The target is an N-acetyltransferase domain-containing protein from Thermoprotei.

Target sequence: MIKIIATFYFLRKMSKLSVQVEIKPINLENFEKIPLPCRSCIYWENPALFNEKLPEDDRIEIKKEWYRKTLNNYGICGKILFFRGQPVGYTKFAPPKYFRRLNDYDEKWLNELSEKIVFITCLYIKNSYRRKGFGSLLLKEIINELREREVKEVYTYARLGNPNNPSGPLSFWLKNGFTIVDLKVSGFPLVKKII

Starting minibinder: MSLPEKILDIVLKILMEAQKSSEPAHIRLAEKMIDALEAFENGDRKLFLKKAEAQAKVAPGEFKGDVEEAAAYGRAVVDKDFAAYVAKLGNR

Modelled complex:
Amino acid sequence: MIKIIATFYFLRKMSKLSVQVEIKPINLENFEKIPLPCRSCIYWENPALFNEKLPEDDRIEIKKEWYRKTLNNYGICGKILFFRGQPVGYTKFAPPKYFRRLNDYDEKWLNELSEKIVFITCLYIKNSYRRKGFGSLLLKEIINELREREVKEVYTYARLGNPNNPSGPLSFWLKNGFTIVDLKVSGFPLVKKII
Amino acid sequence: MSLPEKILDIVLKILMEAQKSSEPAHIRLAEKMIDALEAFENGDRKLFLKKAEAQAKVAPGEFKGDVEEAAAYGRAVVDKDFAAYVAKLGNR
Repeated sequence: MIKIIATFYFLRKMSKLSVQVEIKPINLENFEKIPLPCRSCIYWENPALFNEKLPEDDRIEIKKEWYRKTLNNYGICGKILFFRGQPVGYTKFAPPKYFRRLNDYDEKWLNELSEKIVFITCLYIKNSYRRKGFGSLLLKEIINELREREVKEVYTYARLGNPNNPSGPLSFWLKNGFTIVDLKVSGFPLVKKII
Repeated sequence: MSLPEKILDIVLKILMEAQKSSEPAHIRLAEKMIDALEAFENGDRKLFLKKAEAQAKVAPGEFKGDVEEAAAYGRAVVDKDFAAYVAKLGNR
């Protein structure tokens, strides 16, 4: 009796959490729902202008223009996770050629033109919502979409030694089936998943 | 290199070697060392040490030396943390 009741309560709680989560592709209509600071971060998109001390509104417009171009040229390249209607998670992904910053990590990315290879540059969950499985849910949704788009390999740079990194730590990626490719960039292991 | 850097280096070495193998014992070691890495990333150095020491007792022969080294670095960093705490009490 008690074990059956406890099991039913657990299964009902898991179902309730799933119903309260919605993951939406980013378009120009919902761009404003991208959580700060991510909405104004152009680190991956525009290294040159990232180094300038631009006002936040200017950086937001640069990021929105990056989305406009990338949505037109590639397609869905980001998702927002909503919990109870609130945007609490953000991810960005595209083939390497869409991220000028990748050249600073390894010049090999300059020559990687395949759309069968996708880089995840952001996987962000707001601090107060971390360790609740939202990062894994968001990653699963990305992988399912990329698999349907016939992507073969998914890459990211994991972070060592910084628990405040907006991207998940190395152990997060490894637990999700990524493997270590190289350690060329100190503190940022390159990891991949074959899908 | 600092002790935290040595820990990360040796754990990465273990994981990169183990991920090349399909042997069940190597897969189990990798899973347990990922759990230890997670503890370390969360700042729980005592939990890292506990997990590394547990694996040193049962690691396959190919990995035993490296896992023992990870545990030794874990012990060293835990001992260093305690010494720093004691020094702060003396400087009140």

All structures and changes in binding described here come from computation, and none has been measured.

## Trial 1: Leu15 and Asp35

Think of methionine in place of the binder's Leu15, with phenylalanine in place of Asp35, as a large predicted downgrade to binding. The variant has no reliable modelled position on the target. In the starting design, Leu15 on helix 1 grazes the target's Leu174 and Ile180, while Asp35 on helix 2 forms a salt bridge with the target's Lys175. Phenylalanine cannot pair with that charge, and methionine trades a branched side chain for a more flexible one. Either could be costly, and the starting design remains the current lead.

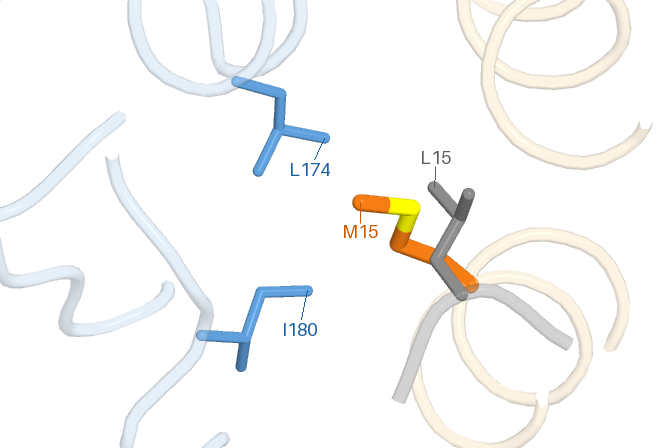
Methionine in place of Leu15 near Leu174 and Ile180, with the old side chain in gray, the new one in orange and the target's residues in blue. Throughout, dashed lines are the polar contacts of just the one model drawn; a bond that most other predictions lack is treated as absent in the text.

## Trial 2: Leu12 and Glu31

The variant with isoleucine in place of Leu12 and lysine in place of Glu31 is a keeper, predicted to bind the target better. Leu12, on helix 1, rests against the target's Leu160 and Leu183. Isoleucine keeps both contacts and also reaches the target's Leu170, so branching closer to the backbone may suit this hydrophobic patch. Position 31 on helix 2 has no lasting target contact with either residue, but reversing its charge could still matter, so neither mutation gets sole credit. Both pass into the current lead.

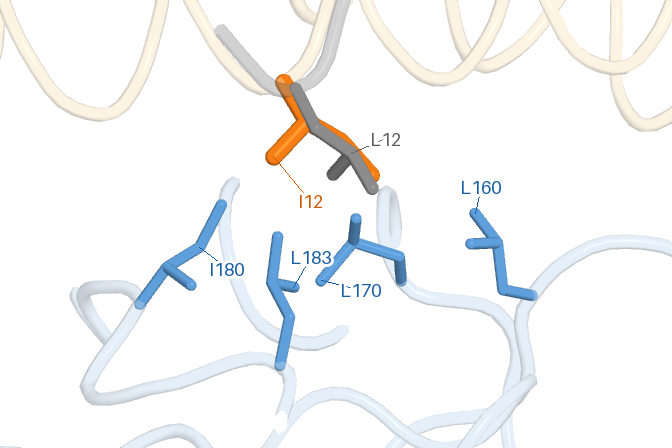
Isoleucine in place of Leu12, with the target's Leu160, Leu170, Ile180 and Leu183.

## Trial 3: Leu15, Asp35 and Glu41

The binder with tryptophan in place of Leu15, glutamate in place of Asp35 and leucine in place of Glu41 is a far weaker predicted hit than the current lead. No dependable complex emerges. In the lead, Glu41 on helix 2 hydrogen-bonds to the backbone of the target's Leu170 and Ser171, and to the Ser171 side chain. Leucine can make none of these bonds, which is a plausible cause. Tryptophan also adds considerable bulk at position 15, and glutamate lengthens the acid facing the target's Lys175. All three mutations are discarded.

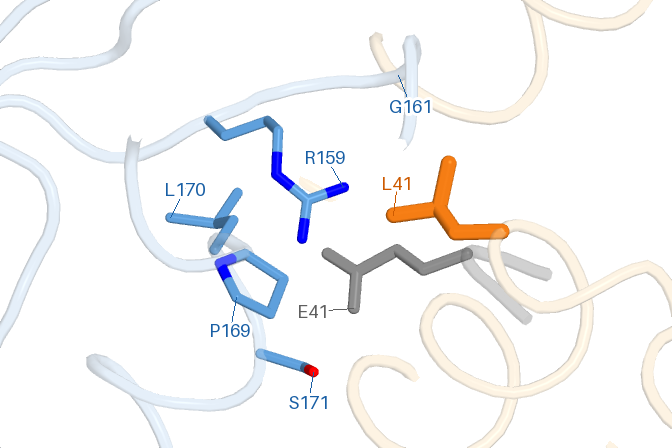
Leucine in place of Glu41, laid onto the earlier design's pose, near the target's Pro169, Leu170 and Ser171.

## Trial 4: Gln19 and Leu37

Glutamate in place of Gln19, together with alanine in place of Leu37, amounts to a steep downgrade in predicted binding. The variant cannot be placed on the target with confidence. In the lead, Gln19 on helix 1 lies against the target's Thr179 and hydrogen-bonds to the backbone of Ile180. Glutamate has a similar shape but lacks the amide's hydrogen-bond donor. On helix 2, Leu37 covers the target's Leu170 and Ser171, which alanine is probably too short to do. Both helices may lose a hold, and the current lead stays.

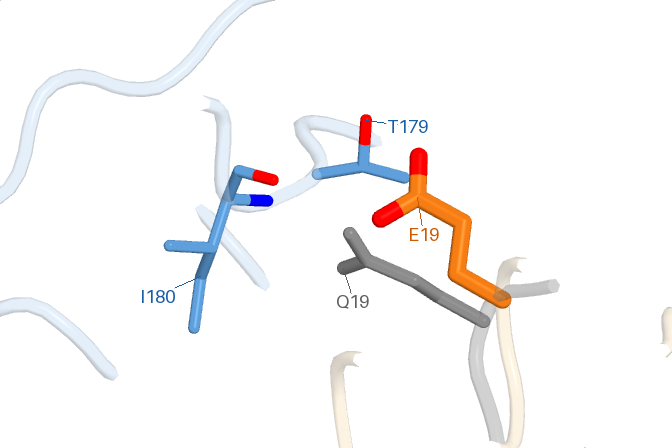
Glutamate in place of Gln19, overlaid on the earlier design's pose, with the target's Thr179 and Ile180.

## Trial 5: Gln19, Asp35 and Leu37

The variant with aspartate in place of Gln19, glutamine in place of Asp35 and serine in place of Leu37 is one to drop, with much worse predicted binding. Its placement is also unreliable. Aspartate offers the target's Ile180 backbone a short acid instead of an amide, glutamine removes the charge opposite the target's Lys175, and serine withdraws hydrophobic cover from the target's Leu170. As in trial 4, an acid at 19 accompanies a small residue at 37, so their effects cannot be separated.

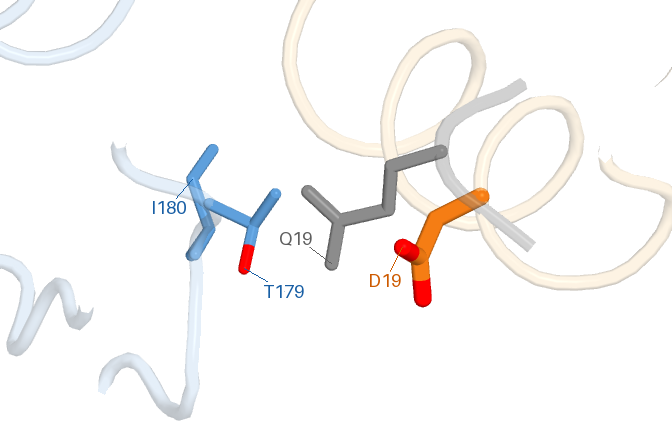
Aspartate in place of Gln19, laid onto the earlier design's pose, beside the target's Thr179 and Ile180.

## Trial 6: Ile12, Ile34 and Glu38

With arginine in place of Ile12, leucine in place of Ile34 and arginine in place of Glu38, the binder is a much weaker predicted hit than the current lead. The model gives no trustworthy arrangement of the two proteins. Arginine at 12 brings a charge to a position that faces the target's Leu160, Leu170 and Leu183. At 38 it replaces a salt bridge to the target's Lys175 with a like charge. Both look unfavorable, and they mask any effect of reshaping Ile34, which sits against the target's Ser171, Leu174 and Lys175. Nothing is carried forward.

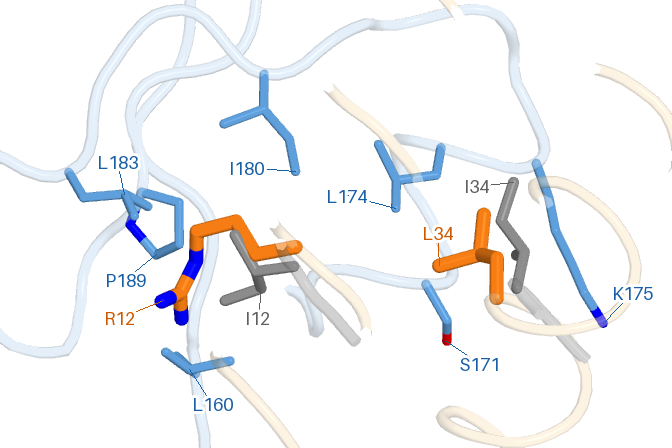
Arginine in place of Ile12 and leucine in place of Ile34, overlaid on the earlier design's pose, with target residues including Leu160, Leu174, Lys175 and Leu183.

## Trial 7: Leu15, Ile34 and Asp35

Think of valine in place of both Leu15 and Ile34, with asparagine in place of Asp35, as a major downgrade to predicted binding. Val15 meets the target's Leu174, and Val34 retains all of isoleucine's partners. Asn35 only brushes the target's Lys175, so that salt bridge goes. Meanwhile the binder's Ile12 gains contact with the target's Ile180, and its Glu38 settles against Lys175. These modest shifts do not explain so large a loss, although the smaller valines might fill space less well. The current lead is unchanged.

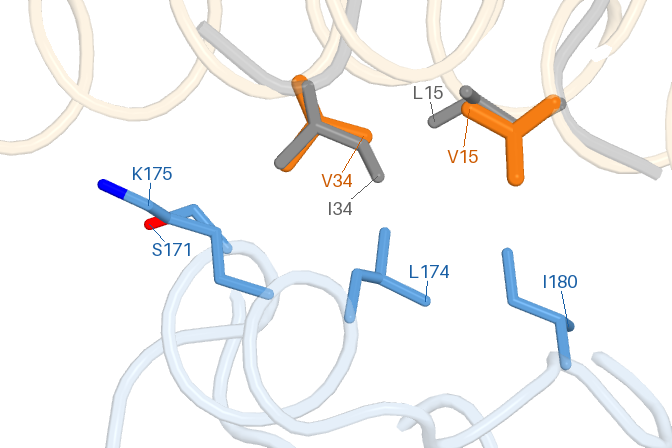
Valine in place of Ile34 and Leu15, with the target's Ser171, Leu174, Lys175 and Ile180.

## Trial 8: Ser22, Ala30 and Val78

The variant with threonine in place of Ser22, tyrosine in place of Ala30 and threonine in place of Val78 is worth keeping, with better predicted binding. Positions 22 and 78 lie in loops and make no persistent target contact before or after. On helix 2, Tyr30 reaches farther than alanine and lightly touches the target's Leu174, Phe178 and Thr179. The binder's Leu89, on helix 5, now rests against the target's Leu160 and Gly161.

The added contact may contribute, but no mutation is isolated. The gain comes despite Asp35 losing its salt bridge to the target's Lys175, which suggests that pairing is dispensable here. All three mutations join the current lead.

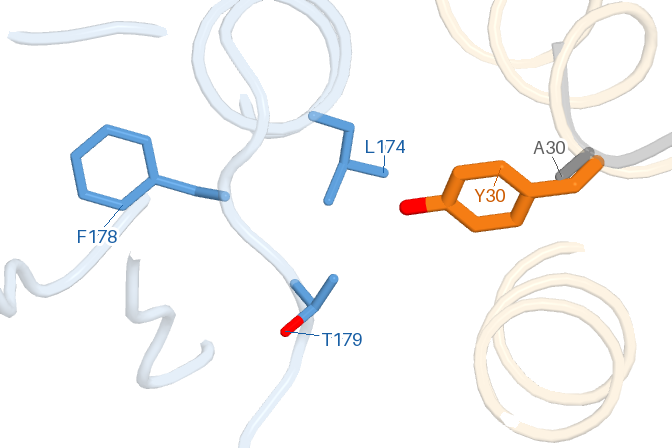
Tyrosine in place of Ala30, with the target's Leu174, Phe178 and Thr179.

## Trial 9: Tyr30 and Gly74

The binder with lysine in place of Tyr30 and alanine in place of Gly74 is a predicted hit comparable to the current lead. Lys30 gives up tyrosine's faint contacts with the target's Leu174, Phe178 and Thr179. Position 74, on helix 4, stays out of the interface. Unless alanine compensates indirectly, the aromatic ring contributes little, which weakens the case that it drove the gain in trial 8. The lead keeps Tyr30 and Gly74.

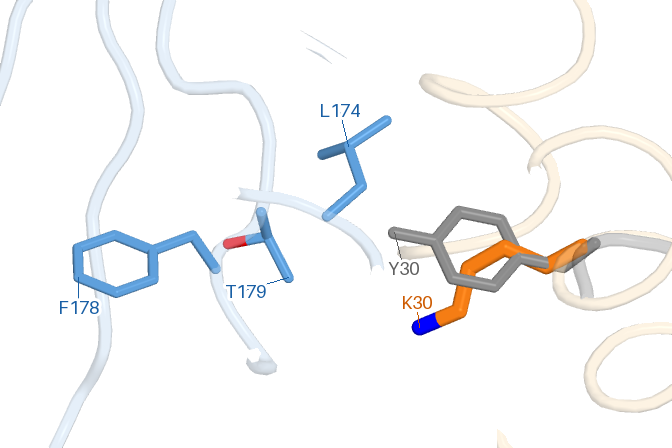
Lysine in place of Tyr30, near the target's Leu174, Phe178 and Thr179.

## Trial 10: Asp35 and Arg92

Asparagine in place of Asp35, paired with tyrosine in place of Arg92, is essentially neutral for predicted binding. In this lead Asp35 only skims the target's Lys175, as does asparagine, so the charge appears to matter little. At the binder's C-terminus, Arg92 grazes the target's Arg159 and Phe188, whereas tyrosine grazes Asn162. One marginal interaction replaces another, and neither mutation is adopted.

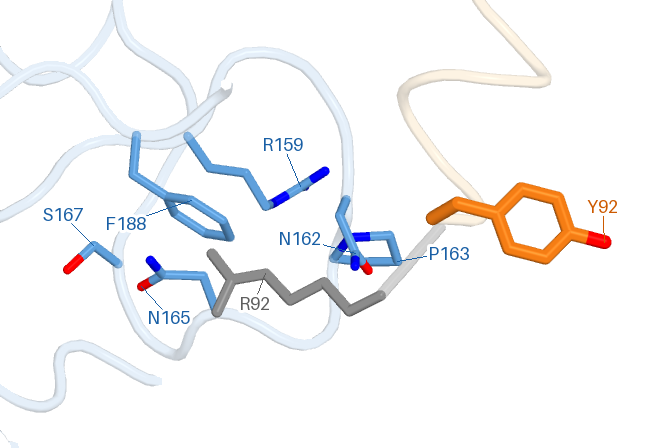
Tyrosine in place of Arg92, with target residues including Arg159, Asn162 and Phe188.

## Trial 11: Asn91 and Arg92

The variant with glutamate in place of Asn91 and glutamine in place of Arg92 shows no real gain or loss in predicted binding. A more negative tail might seem to suit the target's Arg159, but Glu91 touches it as lightly as asparagine does. Gln92 forms a backbone hydrogen bond to Arg159, where arginine has only glancing contact. The tail may be too mobile for this to count, and the current lead stands.

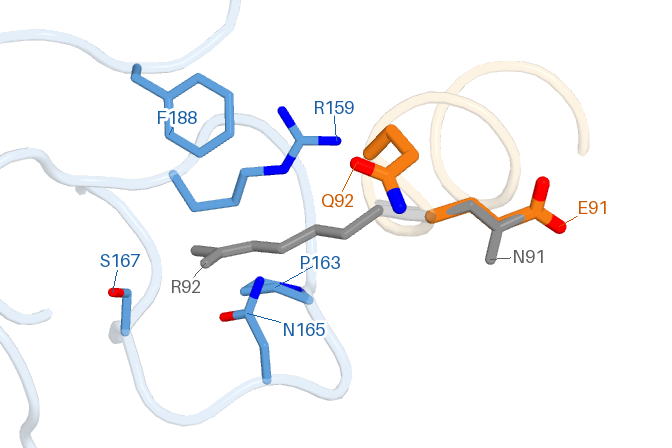
Glutamine in place of Arg92 and glutamate in place of Asn91, near the target's Arg159, Pro163 and Phe188.

## Trial 12: Leu8, Leu37 and Asn42

With methionine in place of Leu8, tyrosine in place of Leu37 and glutamine in place of Asn42, the binder is predicted to be about as strong a hit as the current lead. Met8, on helix 1, preserves contact with the target's Leu160. Tyr37 still covers the target's Leu170 but loses Ser171. Gln42 gives up asparagine's hydrogen bond to the target's Arg131 and just reaches Asn162.

Elsewhere, the binder's Asp35 regains its salt bridge, Glu38 meets the target's Ser171, and Ile12 leaves the target's Leu160. These changes may offset one another. Alongside trials 4 and 5, the result suggests that position 37 accepts extra bulk more readily than shrinkage. The lead stays as it is.

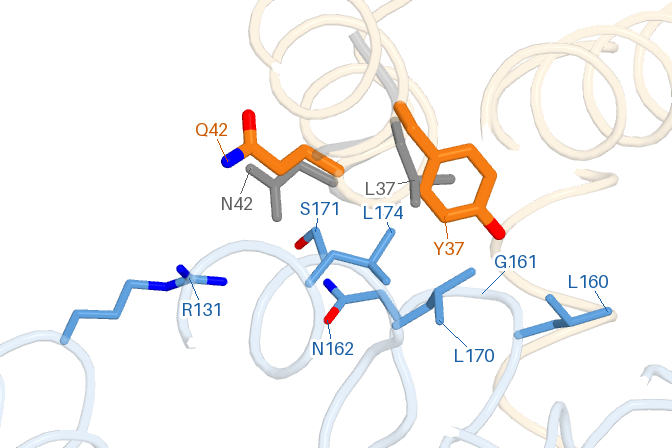
Tyrosine in place of Leu37 and glutamine in place of Asn42, with target residues including Arg131, Asn162, Leu170 and Ser171.

## Trial 13: Tyr30 and Glu41

Think of phenylalanine in place of Tyr30, with lysine in place of Glu41, as a severe predicted downgrade to binding. Phe30 sits more firmly against the target's Leu174 than tyrosine does. Lys41 lies against the target's Leu160, abandoning glutamate's contact with Gly161 and its hydrogen bonds to Leu170 and Ser171. The whole binder shifts. Helix 1 gains some hydrophobic contacts, but Ile12, Met16 and Ile34 part from the target's Leu160, Leu183 and Lys175, respectively.

Position 30 tolerates a more drastic change in trial 9, making Lys41 the likelier cause. Glutamate can accept hydrogen bonds from backbone amides at the start of the target's helix, which neither lysine nor the leucine of trial 3 can do. Both mutations are set aside.

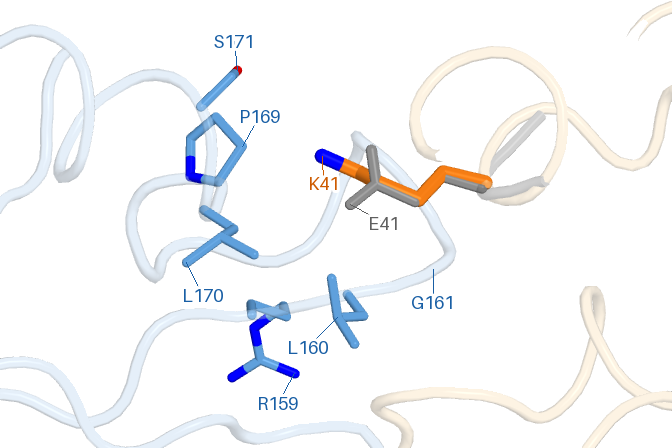
Lysine in place of Glu41, with the old binder laid onto the new pose, near the target's Leu160, Gly161, Leu170 and Ser171.

## Trial 14: Ile12 and Gly90

The variant with leucine in place of Ile12 and asparagine in place of Gly90 is predicted to bind about as well as the current lead. Leucine meets the target's Leu160 and Leu183, just as isoleucine does in this lead, so isoleucine's part in the trial 2 gain remains uncertain. On helix 5, Gly90 skims the target's loop from Arg159 to Asn164. Asn90 hydrogen-bonds through its own backbone to Arg159 and also bonds to the backbone of Asn162.

The binder's Asp35 recovers its salt bridge and Arg92 reaches the target's Ser186, while Asn42 loses its bond to the target's Arg131. The new contacts bring no clear net benefit, and neither mutation is retained.

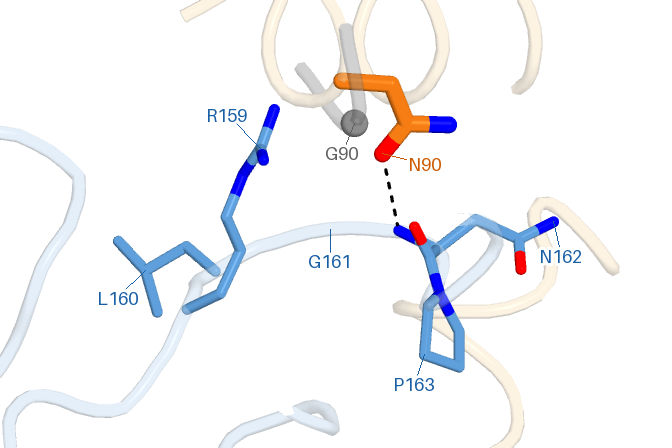
Asparagine in place of Gly90, beside the target's loop from Arg159 to Pro163.

## Trial 15: Leu8 and Leu89

The binder with phenylalanine in place of Leu8 and alanine in place of Leu89 is a weaker predicted hit than the current lead. Phe8 keeps the target's Leu160 and adds Pro189, while Ala89 keeps Leu160 but loses Gly161. The binder's Ile12 and Leu15 gain contact with the target's Ile180, and its Phe40 meets Leu160. However, Ile12 leaves Leu160, Met16 leaves the target's Leu183, and Asn42 loses its bond to the target's Arg131. Added bulk on one side of Leu160 and reduced bulk on another may unsettle the fit. Both mutations are dropped.

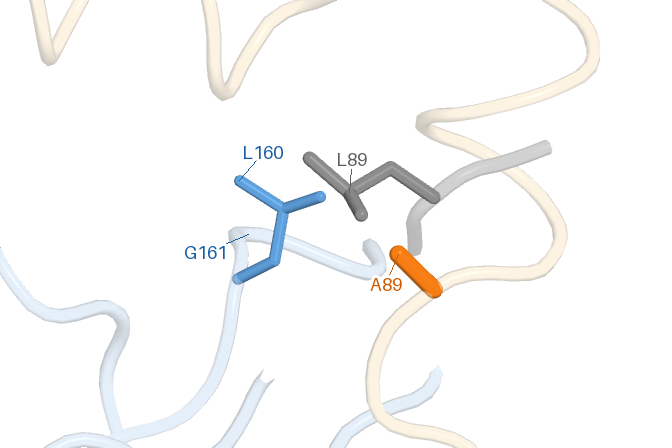
Alanine in place of Leu89, with the target's Leu160 and Gly161.

## The resulting design

The best design overall comes from trial 8 and carries Ile12, Thr22, Tyr30, Lys31 and Thr78. It is predicted to bind far better than the starting design, with a confidently modelled interface.

Final sequence: MSLPEKILDIVIKILMEAQKSTEPAHIRLYKKMIDALEAFENGDRKLFLKKAEAQAKVAPGEFKGDVEEAAAYGRAVTDKDFAAYVAKLGNR

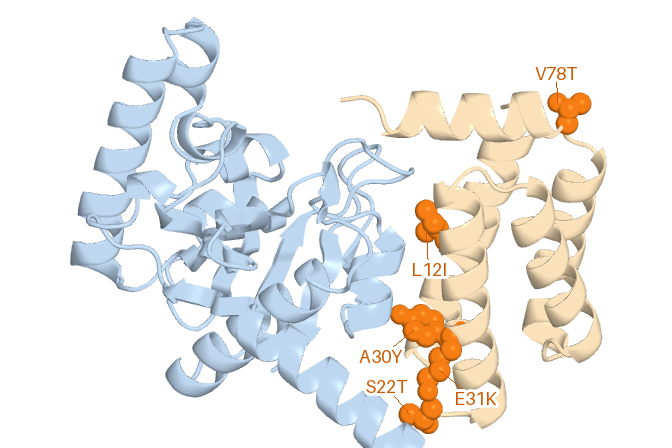
The whole final complex, with the target in pale blue, the binder in pale orange and the side chains that differ from the start as orange spheres.

## What the target wants

The predictions favor aliphatic side chains at binder positions 8, 12, 16 and 89, covering the target's Leu160, Ile180 and Leu183. Methionine appears acceptable at 8, and leucine or isoleucine at 12. On helix 2, they favor Ile34 against the target's Leu174 and a sizeable residue, leucine or tyrosine, at 37 over Leu170.

Among polar contacts, the best support is for Glu41 bonding to the target's Leu170 backbone and Ser171. The predictions also favor keeping Gln19 at the target's Ile180 backbone and Glu38 opposite its Lys175. Asp35's salt bridge and Asn42's hydrogen bond look less essential, while position 30 and the last three residues tolerate change without clear gain.

The predictions argue against a charge at 12, an acid at 19, small residues at 37, arginine at 38, replacing Glu41, and combining Phe8 with Ala89. Leu15 and Ile34 are also best left alone, since every variant changing either has much worse predicted binding. All these preferences are inferred from combined mutations, so each position's individual contribution remains uncertain.